User: My target is Immunity protein 8 from Bacillaceae, possibly just one domain of it, and my binder is a 125-residue nanobody. Where do they meet?

Target: MIIPKLYDLFILEEEWGKYEKDFKVTVEAFIGSNGKEEHEEVFTFYVVSPTYLDVVTAKSSVEVGRGLIIMKDFNIGVVETQITRLLPHCSGDTWEKVSMLLNRYGYGEYEKHPFL

Starting nanobody: QVQLVESGGGSVQAGGSLRLSCAASGRLGGIKLEAWFRQAPGKERENVAVIYIPRGRTYYAESVKGRFTISRDNAKNTVYLQMNSLKPEDTAVYYCAAQDSKVLSYNGGREYDYWGQGTQVTVSS

Advisor: The site lies mainly on target strands, where Phe10, Ile11, Leu12 and Phe30 offer nonpolar surface among the acidic Asp8, Glu28 and Glu40. All three nanobody CDR loops reach it. Numbering is sequential along each chain, with no antibody scheme. Every structure and outcome here is a prediction, with no measured affinity behind it.

User: What happens on mutating the nanobody's tyrosine 52 to serine?

Advisor: That is predicted to weaken binding. In CDR2, Tyr52 hydrogen-bonds to target Asp8 and rests against Phe30. Serine is probably too short to do either, and the variant has no reliable placement.

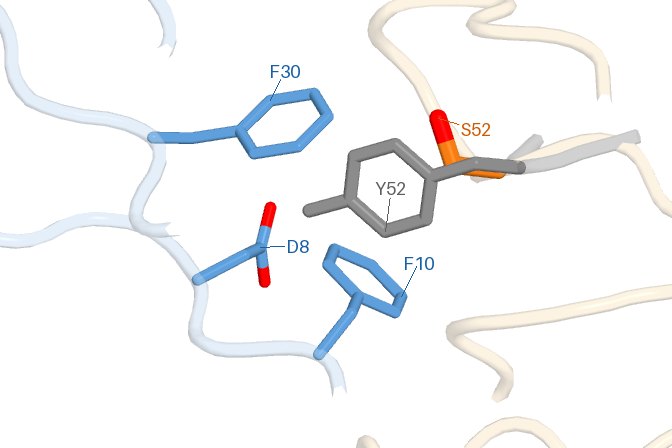
Tyrosine 52 to serine near target Asp8, Phe10 and Phe30, with the old side chain gray, the new orange and target residues blue. These views use one predicted model apiece and draw its polar contacts as dashes; the description keeps to bonds found in a majority of the models.

User: And lysine 102 to serine, in CDR3?

Advisor: The prediction is essentially unchanged. Neither residue keeps a stable contact with the target in this design, so Lys102 stays.

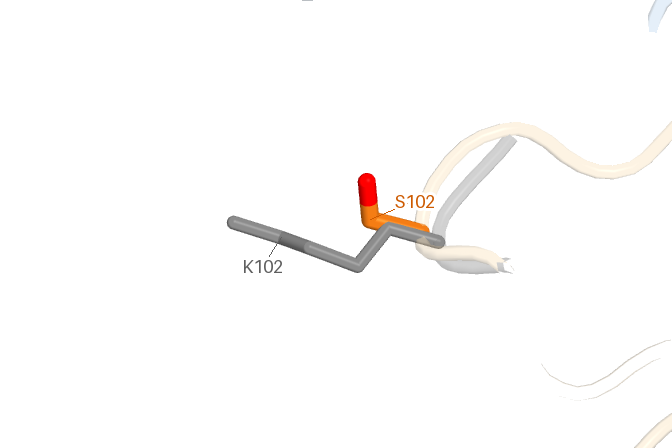
Lysine 102 to serine, with no target residue near enough to draw.

User: What about leucine 104 to phenylalanine?

Advisor: It ranks about level and is not adopted. This CDR3 residue still meets target Phe10 and pairs its backbone with Ile11, trading contact with Asp8 for a backbone hydrogen bond to Leu9.

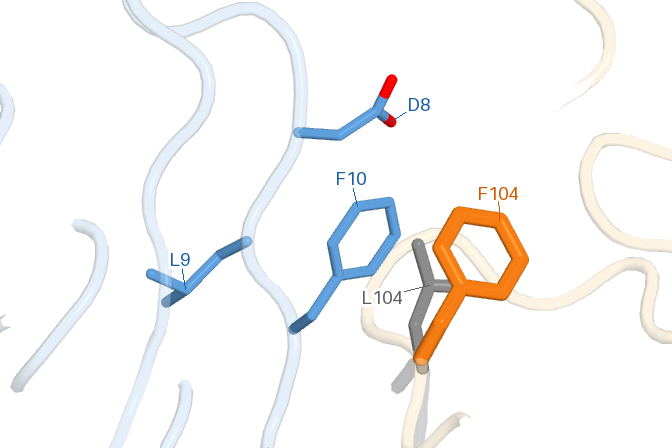
Leucine 104 to phenylalanine beside target Asp8, Leu9 and Phe10.

User: Tyrosine 106 to phenylalanine?

Advisor: The predicted effect is neutral, so the start stands. Both rings lie against target Phe10 and Leu12, with the same CDR3 backbone bond to Ile11, suggesting the hydroxyl adds little.

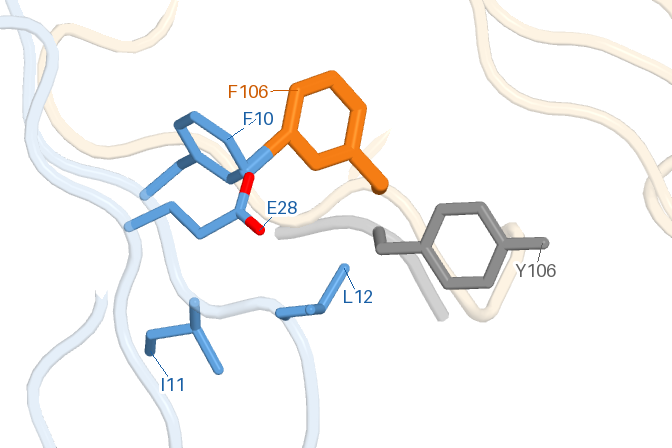
Tyrosine 106 to phenylalanine with target Phe10, Ile11, Leu12 and Glu28.

User: How do leucine 33 to valine and tyrosine 52 to lysine fare together?

Advisor: They come out far behind in the prediction, with no dependable binding geometry. Leu33 in CDR1 normally touches target Phe10, and Tyr52 bonds to Asp8. Either loss could matter.

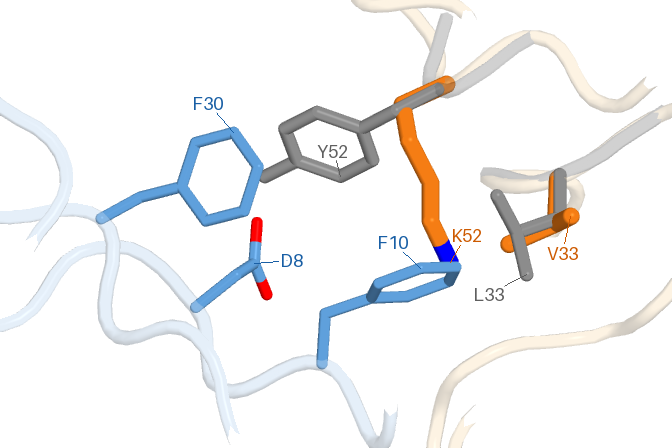
Leucine 33 to valine and tyrosine 52 to lysine, overlaid on the earlier pose near target Asp8, Phe10 and Phe30.

User: Proline 54 to methionine, with leucine 104 to isoleucine?

Advisor: This step is computed to be highly unfavorable, and its docking is uncertain. Pro54 has no lasting target contact but may shape CDR2, while isoleucine's branching might disturb the backbone pairing with target Ile11. The effects cannot be separated.

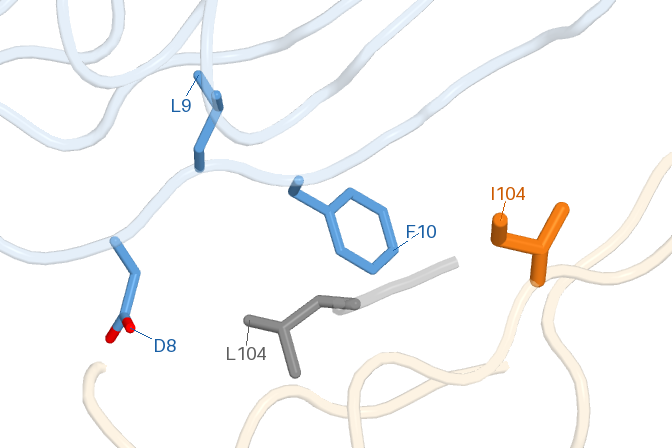
Leucine 104 to isoleucine, overlaid on the earlier pose beside target Asp8, Leu9 and Phe10.

User: Valine 103 to leucine, with tyrosine 106 to isoleucine?

Advisor: The pair is predicted to strengthen binding and becomes the best design so far. Leu103 keeps target Ile11 and Ile76 as partners, and Ile106 keeps Phe10, Leu12 and the backbone bond, although the binder's Leu33 leaves Phe10. These aliphatic shapes may fit the nonpolar surface better, but the contacts don't show why.

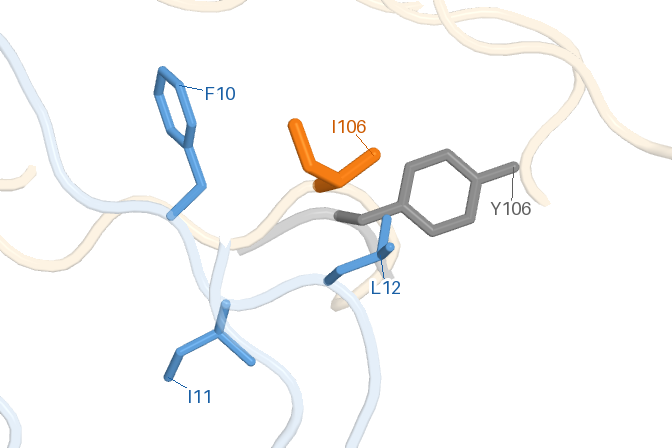
Tyrosine 106 to isoleucine against target Phe10, Ile11 and Leu12.

User: From there, tyrosine 52 to leucine?

Advisor: It ranks lower. Leucine still covers target Phe10 and Phe30 but cannot hydrogen-bond to Asp8, and the binder's Lys32 loses its salt bridge to that aspartate too. Nonpolar contact alone seems insufficient here.

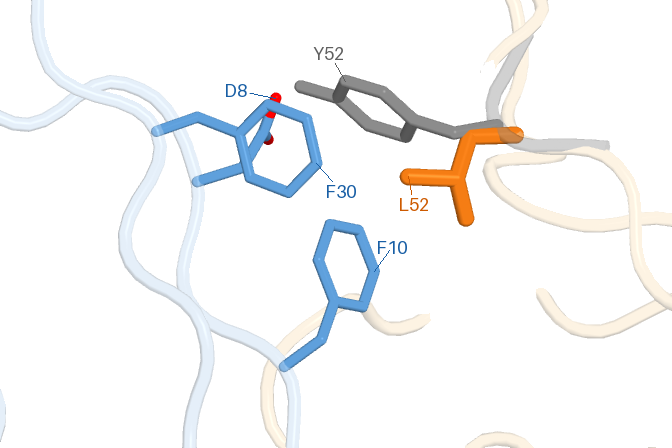
Tyrosine 52 to leucine near target Asp8, Phe10 and Phe30.

User: Tyrosine 59 to tryptophan, plus leucine 104 to tyrosine?

Advisor: The predicted effect is strongly negative. In CDR2, Trp59 retains the hydrogen bond to target Glu28 but moves from Leu12 to Phe10 and Phe30. Tyr104 only grazes the target strand, and the nanobody shifts, taking Leu103 off Ile11 and Ile76. Added bulk at either position may be responsible.

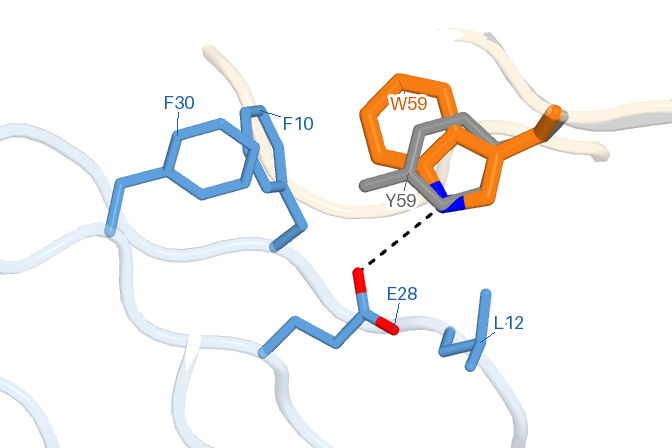
Tyrosine 59 to tryptophan among target Phe10, Leu12, Glu28 and Phe30.

User: Tyrosine 52 to methionine?

Advisor: It is predicted to weaken binding greatly. Like leucine, methionine reaches target Phe10 and Phe30 without bonding to Asp8, again pointing to tyrosine's hydroxyl. The binder's Arg55 also stops packing against target Glu40.

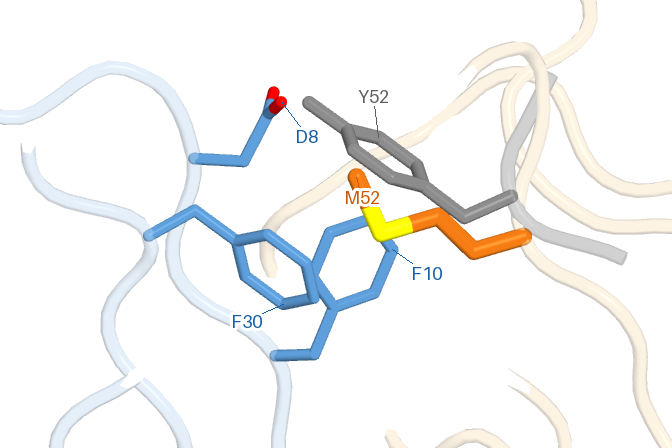
Tyrosine 52 to methionine near target Asp8, Phe10 and Phe30.

User: Leucine 104 to phenylalanine, now with isoleucine 106 to threonine?

Advisor: That ranks far lower. Both positions lose their backbone bonds to target Ile11, and Thr106 gives up packing on Phe10 and Leu12 for a hydrogen bond to Leu12's backbone. Phe104 alone was neutral earlier, so polar threonine is the likelier cause, though the surrounding design differs.

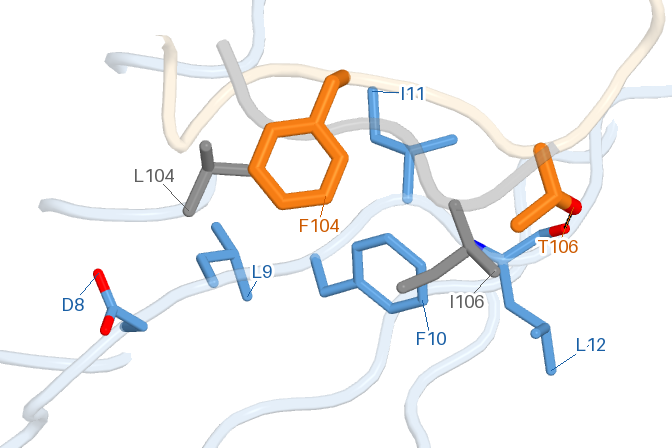
Leucine 104 to phenylalanine and isoleucine 106 to threonine along target Asp8 through Leu12.

User: Arginine 57 to serine?

Advisor: The mutation is computed to be very unfavorable. Arg57 in CDR2 forms salt bridges with target Glu28 and Glu109 while lying against Phe30 and Val42. Serine has neither the charge nor the reach, which likely explains why no convincing complex emerges.

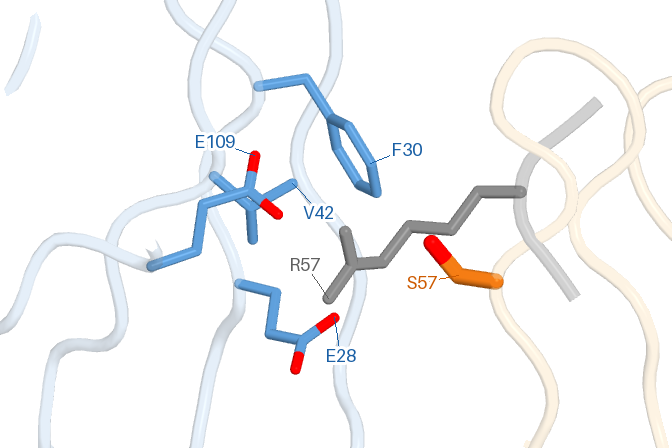
Arginine 57 to serine with target Glu28, Phe30, Val42 and Glu109.

User: Tyrosine 52 to phenylalanine, alongside leucine 104 to isoleucine?

Advisor: The prediction puts them far behind, without a trustworthy pose. Phenylalanine lacks the hydroxyl that bonds to target Asp8, but Ile104 also featured in an earlier large drop, so this does not isolate the hydroxyl's role.

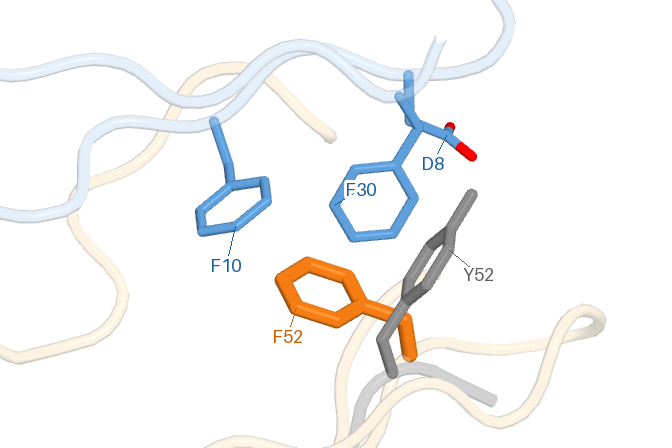
Tyrosine 52 to phenylalanine near target Asp8, Phe10 and Phe30.

User: Tyrosine 52 to leucine, combined with serine 105 to asparagine?

Advisor: The predicted effect is negative. In CDR3, where serine only brushed target Ile11, Asn105 gains a backbone bond with Leu12. The binder's Lys102 takes over the Asp8 salt bridge from Lys32, but position 52's hydrogen bond is gone, as with leucine alone.

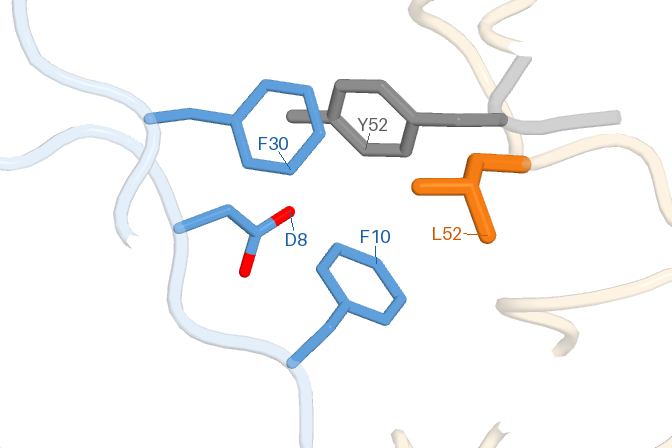
Tyrosine 52 to leucine beside target Asp8, Phe10 and Phe30.

User: Leucine 104 to lysine?

Advisor: This comes out ahead in the prediction and is carried forward. Lysine itself makes only glancing contact, giving up leucine's packing and backbone bond. Elsewhere, the binder's Leu33 returns to target Phe10, Arg55 gains a salt bridge with Glu109, and Lys102 meets Asp8. Positive charge may suit this acidic site, but the local contacts don't explain the gain.

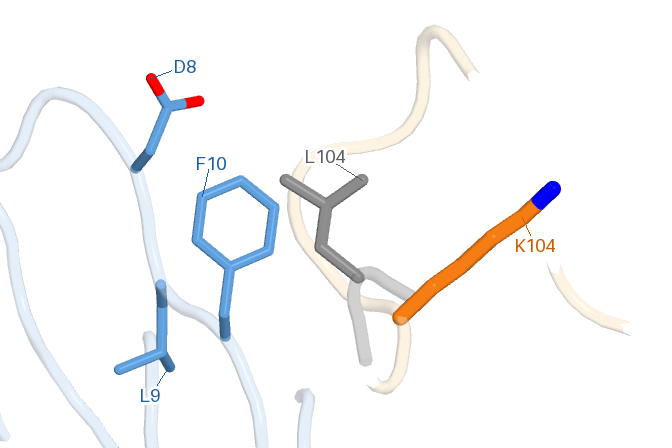
Leucine 104 to lysine beside target Asp8, Leu9 and Phe10.

User: And lysine 102 to serine on this design?

Advisor: Here it is predicted to strengthen binding, giving a new best design so far. Lys102 now lies against target Asp8 and Phe10, with a salt bridge to Glu80. Serine drops that bridge but hydrogen-bonds to Asp8 and Leu9's backbone, while the binder's Lys32 gains contact with Phe10. The mutation was neutral earlier, so a small polar residue apparently helps once this position sits against the target.

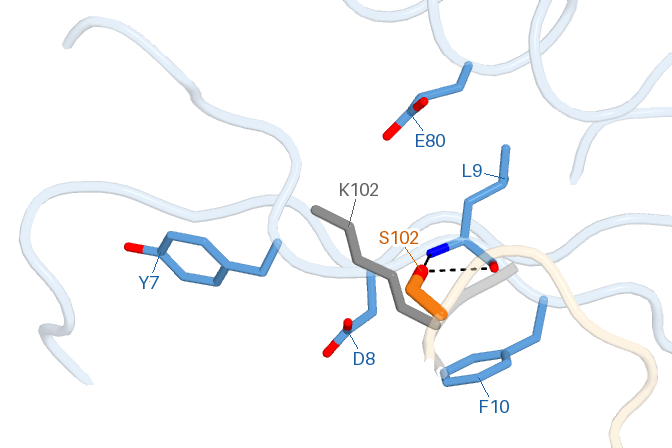
Lysine 102 to serine among target Asp8, Leu9, Phe10 and Glu80.

User: Leucine 28 to isoleucine, with serine 105 to asparagine?

Advisor: The step is computed to be favorable, and both mutations are kept. Position 28 in CDR1 has no persistent target contact either way. Asn105 packs against target Ile11 and hydrogen-bonds to Glu14, where serine hardly made contact. Its longer reach is a plausible cause, though neither mutation is tested alone.

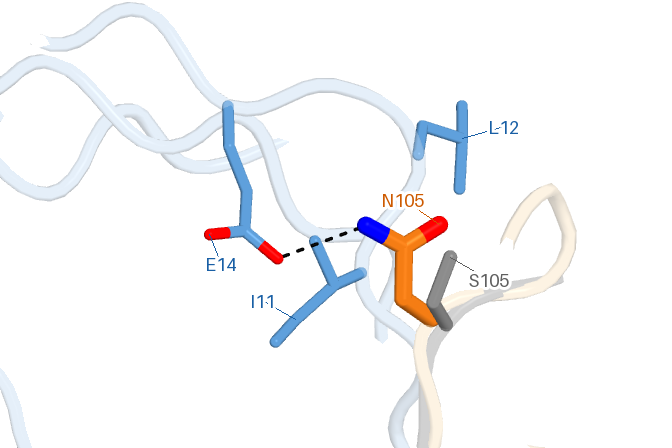
Serine 105 to asparagine with target Ile11, Leu12 and Glu14.

User: Leucine 33 to methionine, with isoleucine 106 to valine?

Advisor: They rank far lower, and the nanobody's placement becomes unreliable. Both Leu33 and Ile106 rest on target Phe10, so altering them together may loosen the fit around that ring.

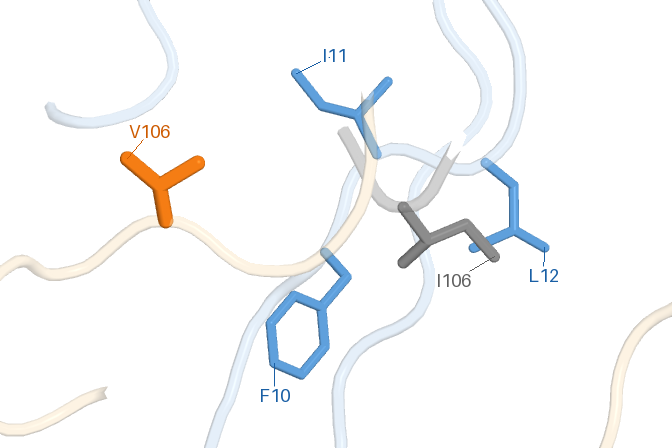
Isoleucine 106 to valine, overlaid on the earlier pose near target Phe10, Ile11 and Leu12.

User: Which design is best overall?

Advisor: The one carrying Ile28, Ser102, Leu103, Lys104, Asn105 and Ile106. It is predicted to bind far more strongly than the start, with a confidently modelled interface.

Final nanobody: QVQLVESGGGSVQAGGSLRLSCAASGRIGGIKLEAWFRQAPGKERENVAVIYIPRGRTYYAESVKGRFTISRDNAKNTVYLQMNSLKPEDTAVYYCAAQDSSLKNINGGREYDYWGQGTQVTVSS

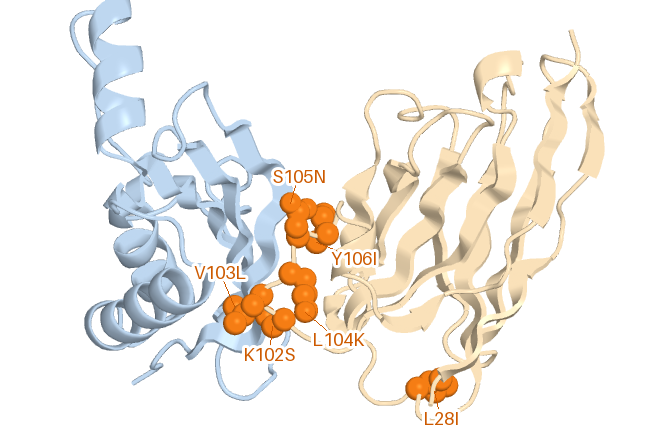
The final complex, target pale blue and binder pale orange, with side chains that differ from the start as orange spheres.

User: What does this target want from a binder?

Advisor: The predictions favor a CDR2 that combines packing with polar bonds. Tyr52 covers target Phe10 and Phe30 while bonding to Asp8, and long, positive Arg57 bridges Glu28 and Glu109. The binder's Lys32, Arg55 and Tyr59 engage the acidic groups too, and Leu33 touches Phe10.

They also favor a CDR3 whose backbone pairs with the target strand from Leu9 to Leu12. It does best with small, polar serine at 102, nonpolar leucine at 103 toward target Ile76, lysine at 104, asparagine at 105 reaching Glu14, and isoleucine at 106 over Phe10 and Leu12.

The predictions argue against replacing Tyr52 or shortening Arg57. Changes at 33, tryptophan at 59, isoleucine or tyrosine at 104, and threonine or valine at 106 also warrant caution, though each appears only in paired mutations.